# A minibinder for the antitoxin SocA-like Panacea domain

The target is a bacterial antitoxin SocA-like Panacea domain-containing protein.

Target sequence: MYNAIDLAKYIVTECYSKENPISNLQLQKILYFVQRDFLLRDDIAFLESIEAWQFGPVVPVVYYHFCGYGAMPITDKYSVNISEEDKTYIDKIVDEKSTMNPWDLVAETHKPNGAWEKVYDNGAGNHNVISIELIKEAG

Starting binder sequence: GVGKEADSLLNKLINMVITGEKDLKGIFEKFEELKKKYGDDELVKRVYSAASKIYNKFLNGENEFSFKEYMELESLAYEAFKIDKEEQ

All structures and outcomes described here come from computation, and none has been measured in an experiment.

## Helix 1 and the loop before helix 4

Leucine in place of Thr19, in binder helix 1, gives a poorer predicted binder than the starting design, which serves as the template. Threonine rests against target Trp53, Tyr63 and Tyr64, and its backbone hydrogen-bonds to target His127. The variant cannot be placed reliably on the target, perhaps because leucine is too bulky for this aromatic cluster.

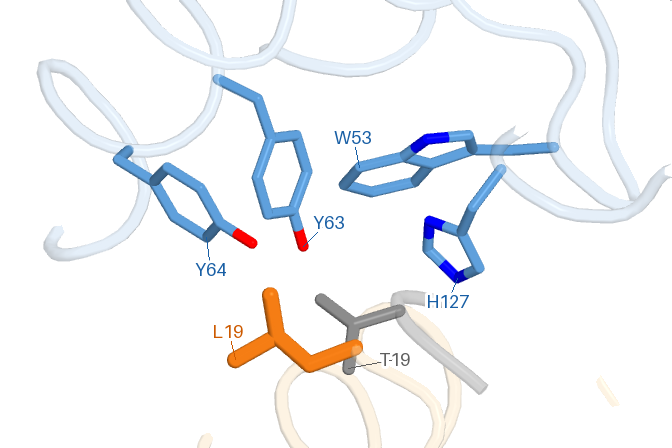
Leucine (orange) in place of Thr19 (gray), with target Trp53, Tyr63, Tyr64 and His127 in blue. These views use one predicted model apiece and draw its polar contacts as dashes; the text follows the consensus of the predictions, so the two can differ.

Serine in place of Phe65, in the binder's loop, is disfavored by the calculation. Phe65 hydrogen-bonds to target Gln54 through its backbone, which serine could also do, yet the variant's binding mode is uncertain. That contact does not explain the loss.

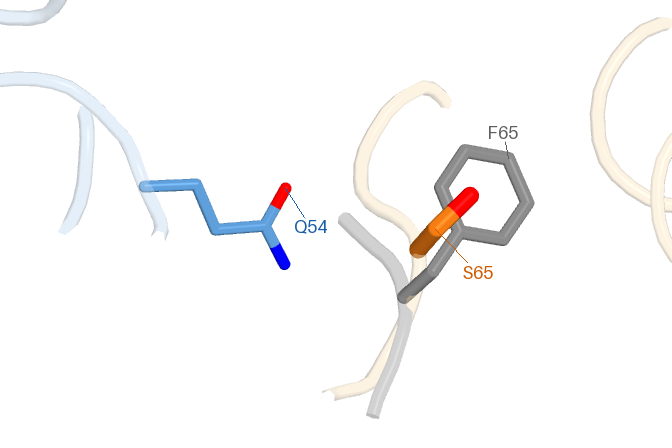
Serine in place of Phe65, with target Gln54.

Methionine in place of Phe65 makes a poorer predicted binder. Again no dependable complex emerges, so a large hydrophobic side chain alone seems insufficient to replace phenylalanine in this template.

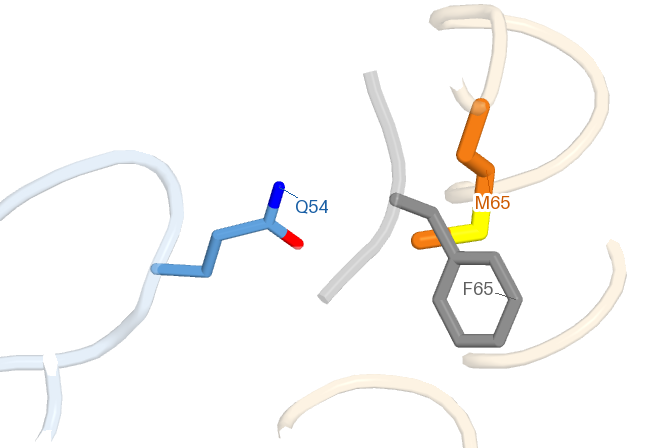
Methionine in place of Phe65, with target Gln54.

Valine in place of Ile14, in helix 1, is strongly favored, and this variant becomes the template. Both residues contact target Ala71, but binder Val17 now reaches target Phe55. Trimming one carbon may let the helix settle more snugly.

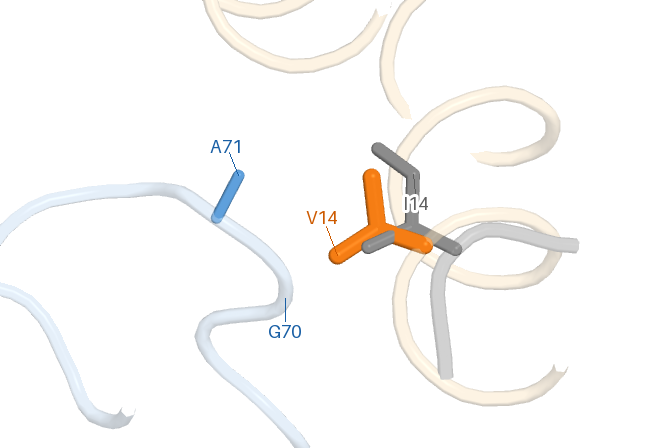
Valine in place of Ile14, with target Gly70 and Ala71.

Glutamine in place of Glu64, in the loop, yields a far poorer predicted binder. Glutamate lies against target Gln54 and Tyr120 and hydrogen-bonds to the tyrosine, whereas the variant has no reliable placement. Since glutamine is nearly the same size, the charged carboxylate probably matters.

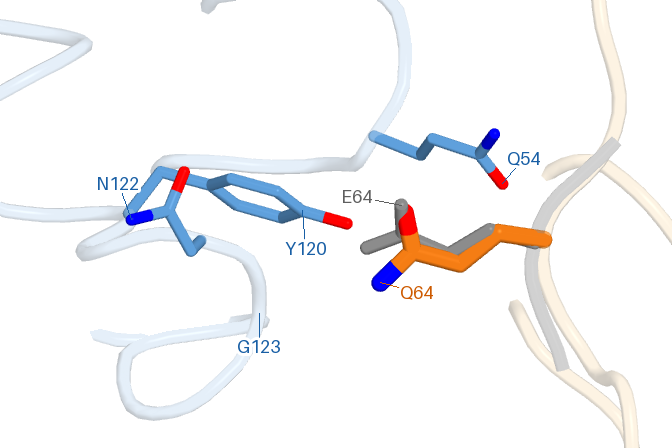
Glutamine in place of Glu64, with target Gln54 and Tyr120.

Tyrosine in place of Glu64 is strongly disfavored. The modelled complex is again uncertain, suggesting that a bulky, neutral ring cannot stand in for the carboxylate beside target Tyr120.

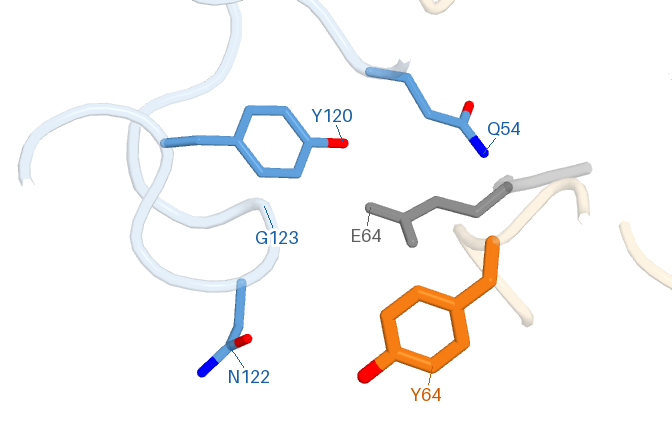
Tyrosine in place of Glu64, with target Gln54 and Tyr120.

## Aromatic packing and backbone hydrogen bonds

With histidine in place of Phe67, in helix 4, the design is a better predicted binder and becomes the template. The smaller, more polar ring keeps target Phe55 and Trp103 but leaves Leu25. Binder Asn11 moves its hydrogen bond from the backbone of target Ala71 to that of Gly68, binder Val14 gains target Gly70, and binder Ile18 takes over from Val17 against target Phe55. The benefit may come from this wider adjustment.

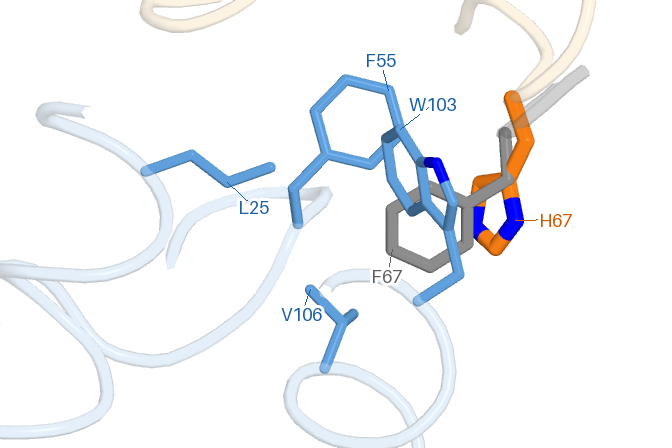
Histidine in place of Phe67, with target Leu25, Phe55 and Trp103.

Phenylalanine in place of Tyr70, in helix 4, is heavily disfavored by the calculation. Tyrosine contacts target Leu25, Ala71 and Trp103, while phenylalanine contacts Phe55 and Trp103. Binder Asn11 returns to target Ala71, and binder Val14 and Ile18 lose their newly gained contacts. The hydroxyl may help position the ring, and helix 1 with it.

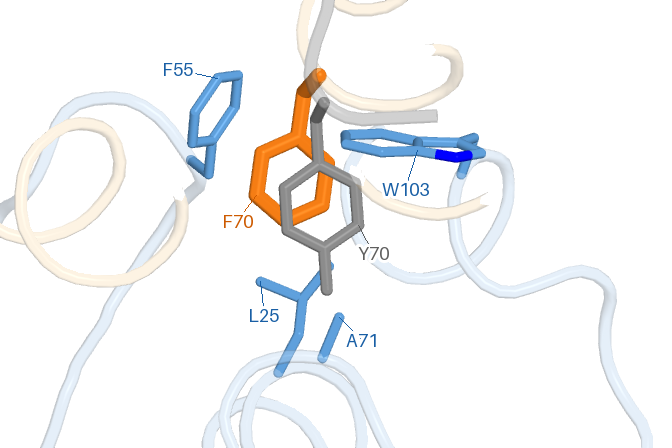
Phenylalanine in place of Tyr70, with target Leu25, Phe55, Ala71 and Trp103.

Glutamine in place of Asn11, in helix 1, produces a poorer predicted binder. The longer amide stays against target Gly70 but hydrogen-bonds to the backbone of Ala71 instead of Gly68. Binder Tyr70 loses target Ala71, so the extra reach may disturb nearby packing.

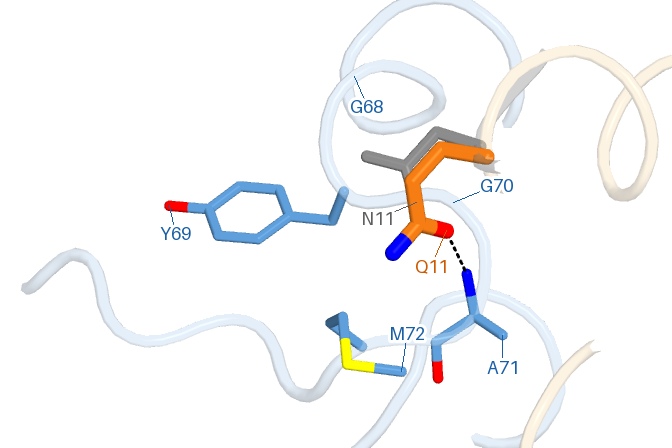
Glutamine in place of Asn11, with target Gly68, Gly70 and Ala71.

Valine in place of Phe65 is neither favored nor disfavored, so the template stands. The backbone hydrogen bond to target Gln54 survives, while binder Tyr70 trades target Leu25 and Ala71 for Phe55. This template apparently does not need a ring at position 65.

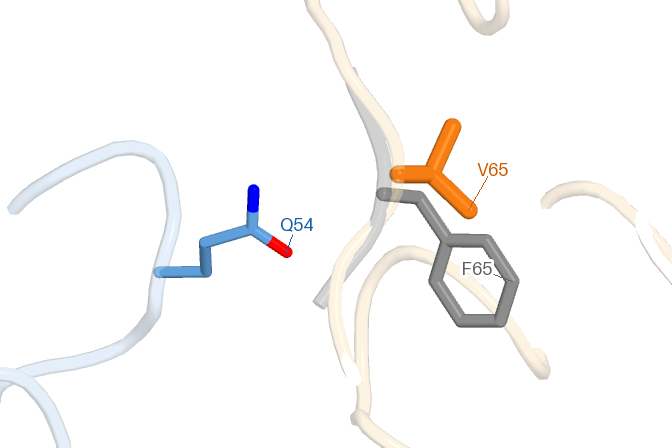
Valine in place of Phe65, with target Gln54.

Isoleucine in place of Phe65 gives a much poorer predicted binder. It keeps the bond to target Gln54 and adds contact with target Phe55, while binder Tyr70 exchanges target Leu25 for Phe55. Crowding is possible, but the contacts do not clearly explain the gap between isoleucine and valine.

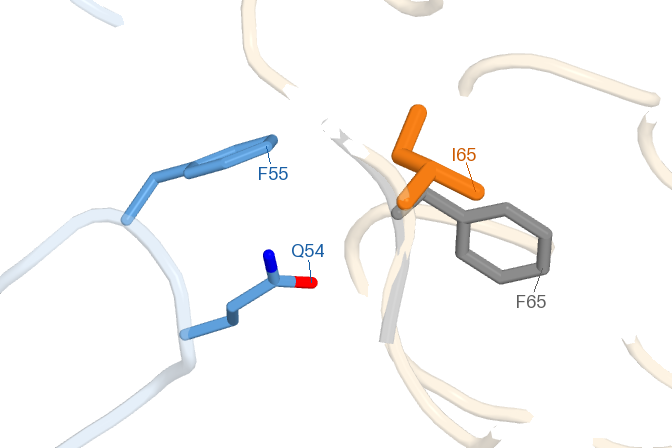
Isoleucine in place of Phe65, with target Gln54 and Phe55.

Tyrosine in place of His67 is strongly disfavored. It retains target Trp103 but loses Phe55. Histidine, the smallest of the rings tried here, fares best, which suggests that space is limited.

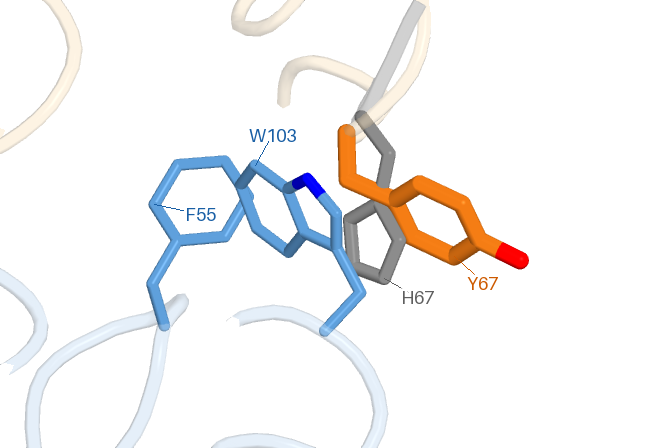
Tyrosine in place of His67, with target Phe55 and Trp103.

With leucine in place of Met71, in helix 4, the variant is a poorer predicted binder. Either side chain meets target Trp103, and binder Glu64 even gains packing against target Tyr120. Flexible methionine may fit the indole ring better than branched leucine, though the contacts do not show this.

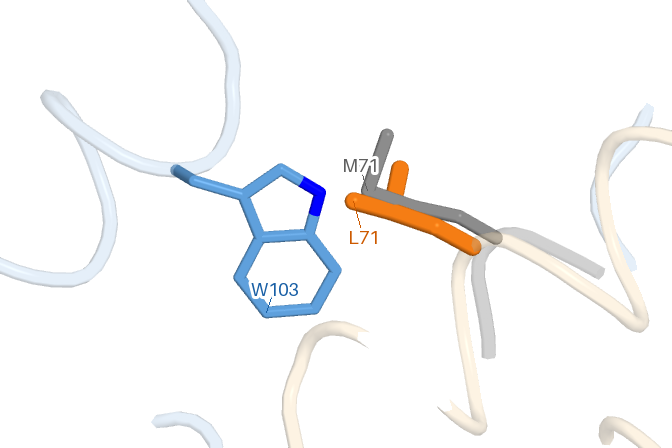
Leucine in place of Met71, with target Trp103.

## Around target Met72

Leucine in place of Asp7, in helix 1, is favored by the calculation and is carried into the template. Aspartate has no consistent target contact, and leucine only grazes target Met72. The gain may reflect removing a charge near a hydrophobic side chain, or leucine's greater tendency to form a helix.

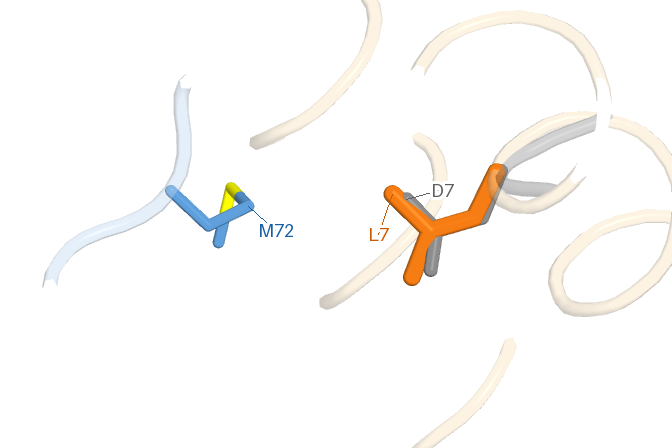
Leucine in place of Asp7, with target Met72.

Valine in place of Tyr78, in helix 4, leaves predicted binding about level and is not kept. Tyrosine covers target Met72 and Pro73, whereas valine reaches only Met72. The proline contact therefore looks dispensable.

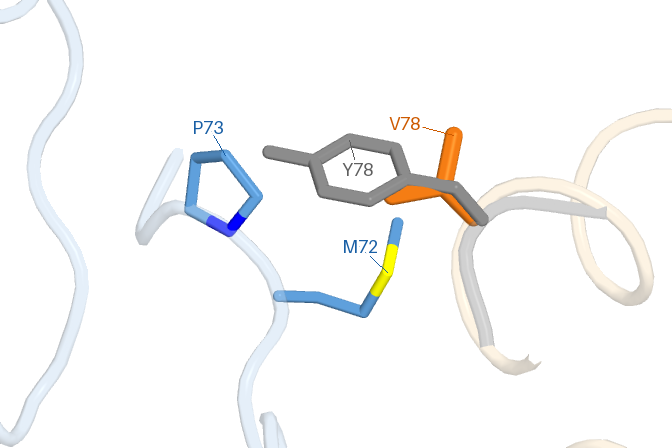
Valine in place of Tyr78, with target Met72 and Pro73.

## The target's Gln54 loop and glycine-rich stretch

Methionine in place of Ser66, in the binder's loop, is disfavored. Serine just brushes target Phe55, and methionine adds only a light touch on Gln54. Binder Val17 gains a backbone hydrogen bond to target Gln54 and binder Phe65 meets target Tyr120, but binder Glu64 loses its hold on both target residues. Binder Asn15 also stops packing against target Tyr63. These losses plausibly outweigh the gains.

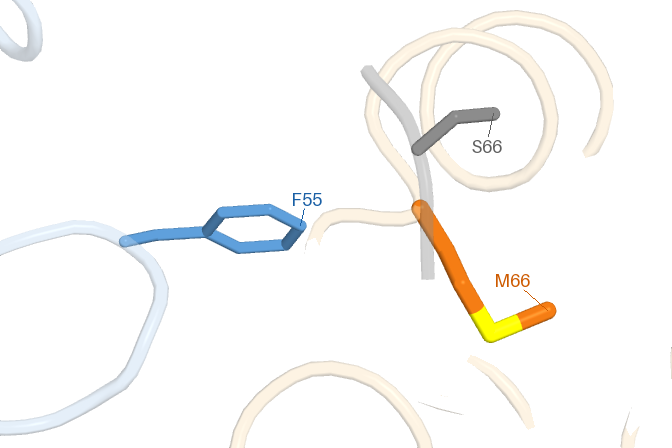
Methionine in place of Ser66, with target Phe55.

Isoleucine in place of Asn11 gives a comparable predicted binder, and the template keeps asparagine. The hydrogen bond to target Gly68 gives way to nonpolar contact with Gly68 and Gly70, while binder Asn15 and Ile18 lose packing against target Tyr63 and Phe55, respectively. Glycines leave the backbone exposed, and a close fit over it may compensate.

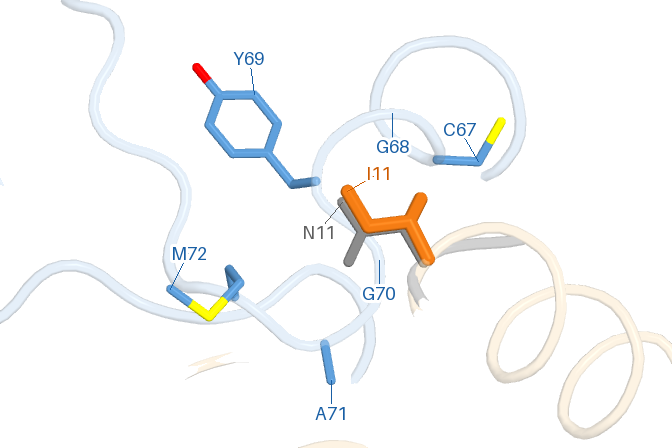
Isoleucine in place of Asn11, with target Gly68 and Gly70.

Leucine in place of Asn11 makes a far poorer predicted binder. It touches target Gly70 but neither bonds to nor covers Gly68, and binder Asn15 loses packing against target Tyr63. Together with glutamine and isoleucine, this suggests that engaging target Gly68 matters more than polarity.

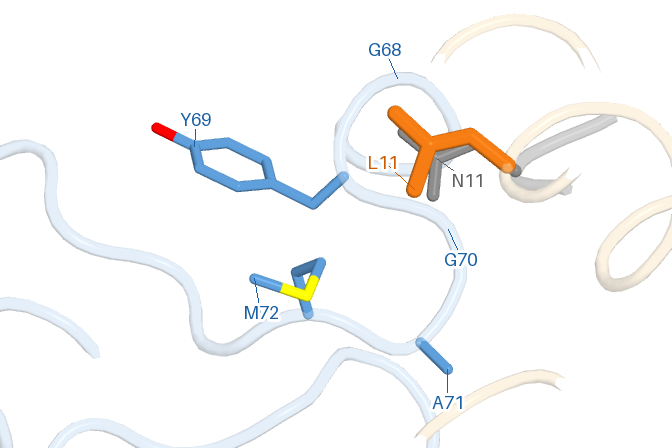
Leucine in place of Asn11, with target Gly68 and Gly70.

Tryptophan in place of Phe65 makes little difference to the calculation and is not adopted. The backbone bond to target Gln54 persists and the larger ring finds no new partner, while binder Asn15 loses packing against target Tyr63.

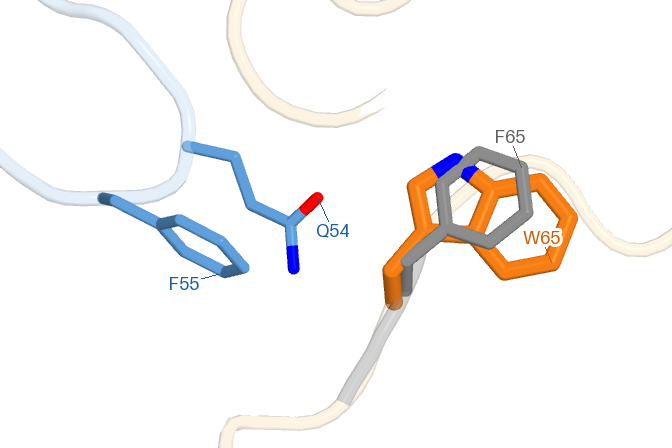
Tryptophan in place of Phe65, with target Gln54 and Phe55.

## The interface as a whole

The best design has leucine in place of Asp7, valine in place of Ile14 and histidine in place of Phe67. It is a far better predicted binder than the starting design, and its interface is modelled with confidence.

Final binder sequence: GVGKEALSLLNKLVNMVITGEKDLKGIFEKFEELKKKYGDDELVKRVYSAASKIYNKFLNGENEFSHKEYMELESLAYEAFKIDKEEQ

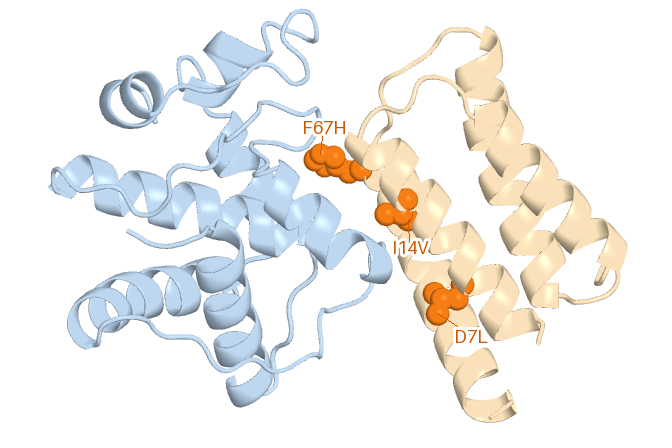
The final complex, with the target pale blue, the binder pale orange and the substituted side chains Leu7, Val14 and His67 as orange spheres.

On binder helix 1, the predictions favor leucine over aspartate at position 7 and a compact valine at 14, against target Gly70 and Ala71. Position 11 does best when it engages target Gly68, as asparagine and isoleucine do and glutamine and leucine do not. Threonine is preferred to leucine at 19. Binder Asn15 and Ile18 also contact the target's aromatic residues, but no alternatives are tested there.

In the binder's loop, the predictions favor glutamate at 64, hydrogen-bonded to target Tyr120, over glutamine or tyrosine, and serine over methionine at 66. Position 65 bonds through its backbone and follows no simple size rule: phenylalanine, valine and tryptophan are comparable, while serine, methionine and isoleucine are disfavored in the templates where they appear.

On binder helix 4, the predictions favor His67, Tyr70 and Met71 around target Trp103. The changes to avoid are a larger ring at 67, loss of the hydroxyl at 70 and leucine at 71. Binder Ala77, Tyr78 and Phe81 provide a hydrophobic surface for target Met72, and valine is predicted to serve about as well as tyrosine at 78.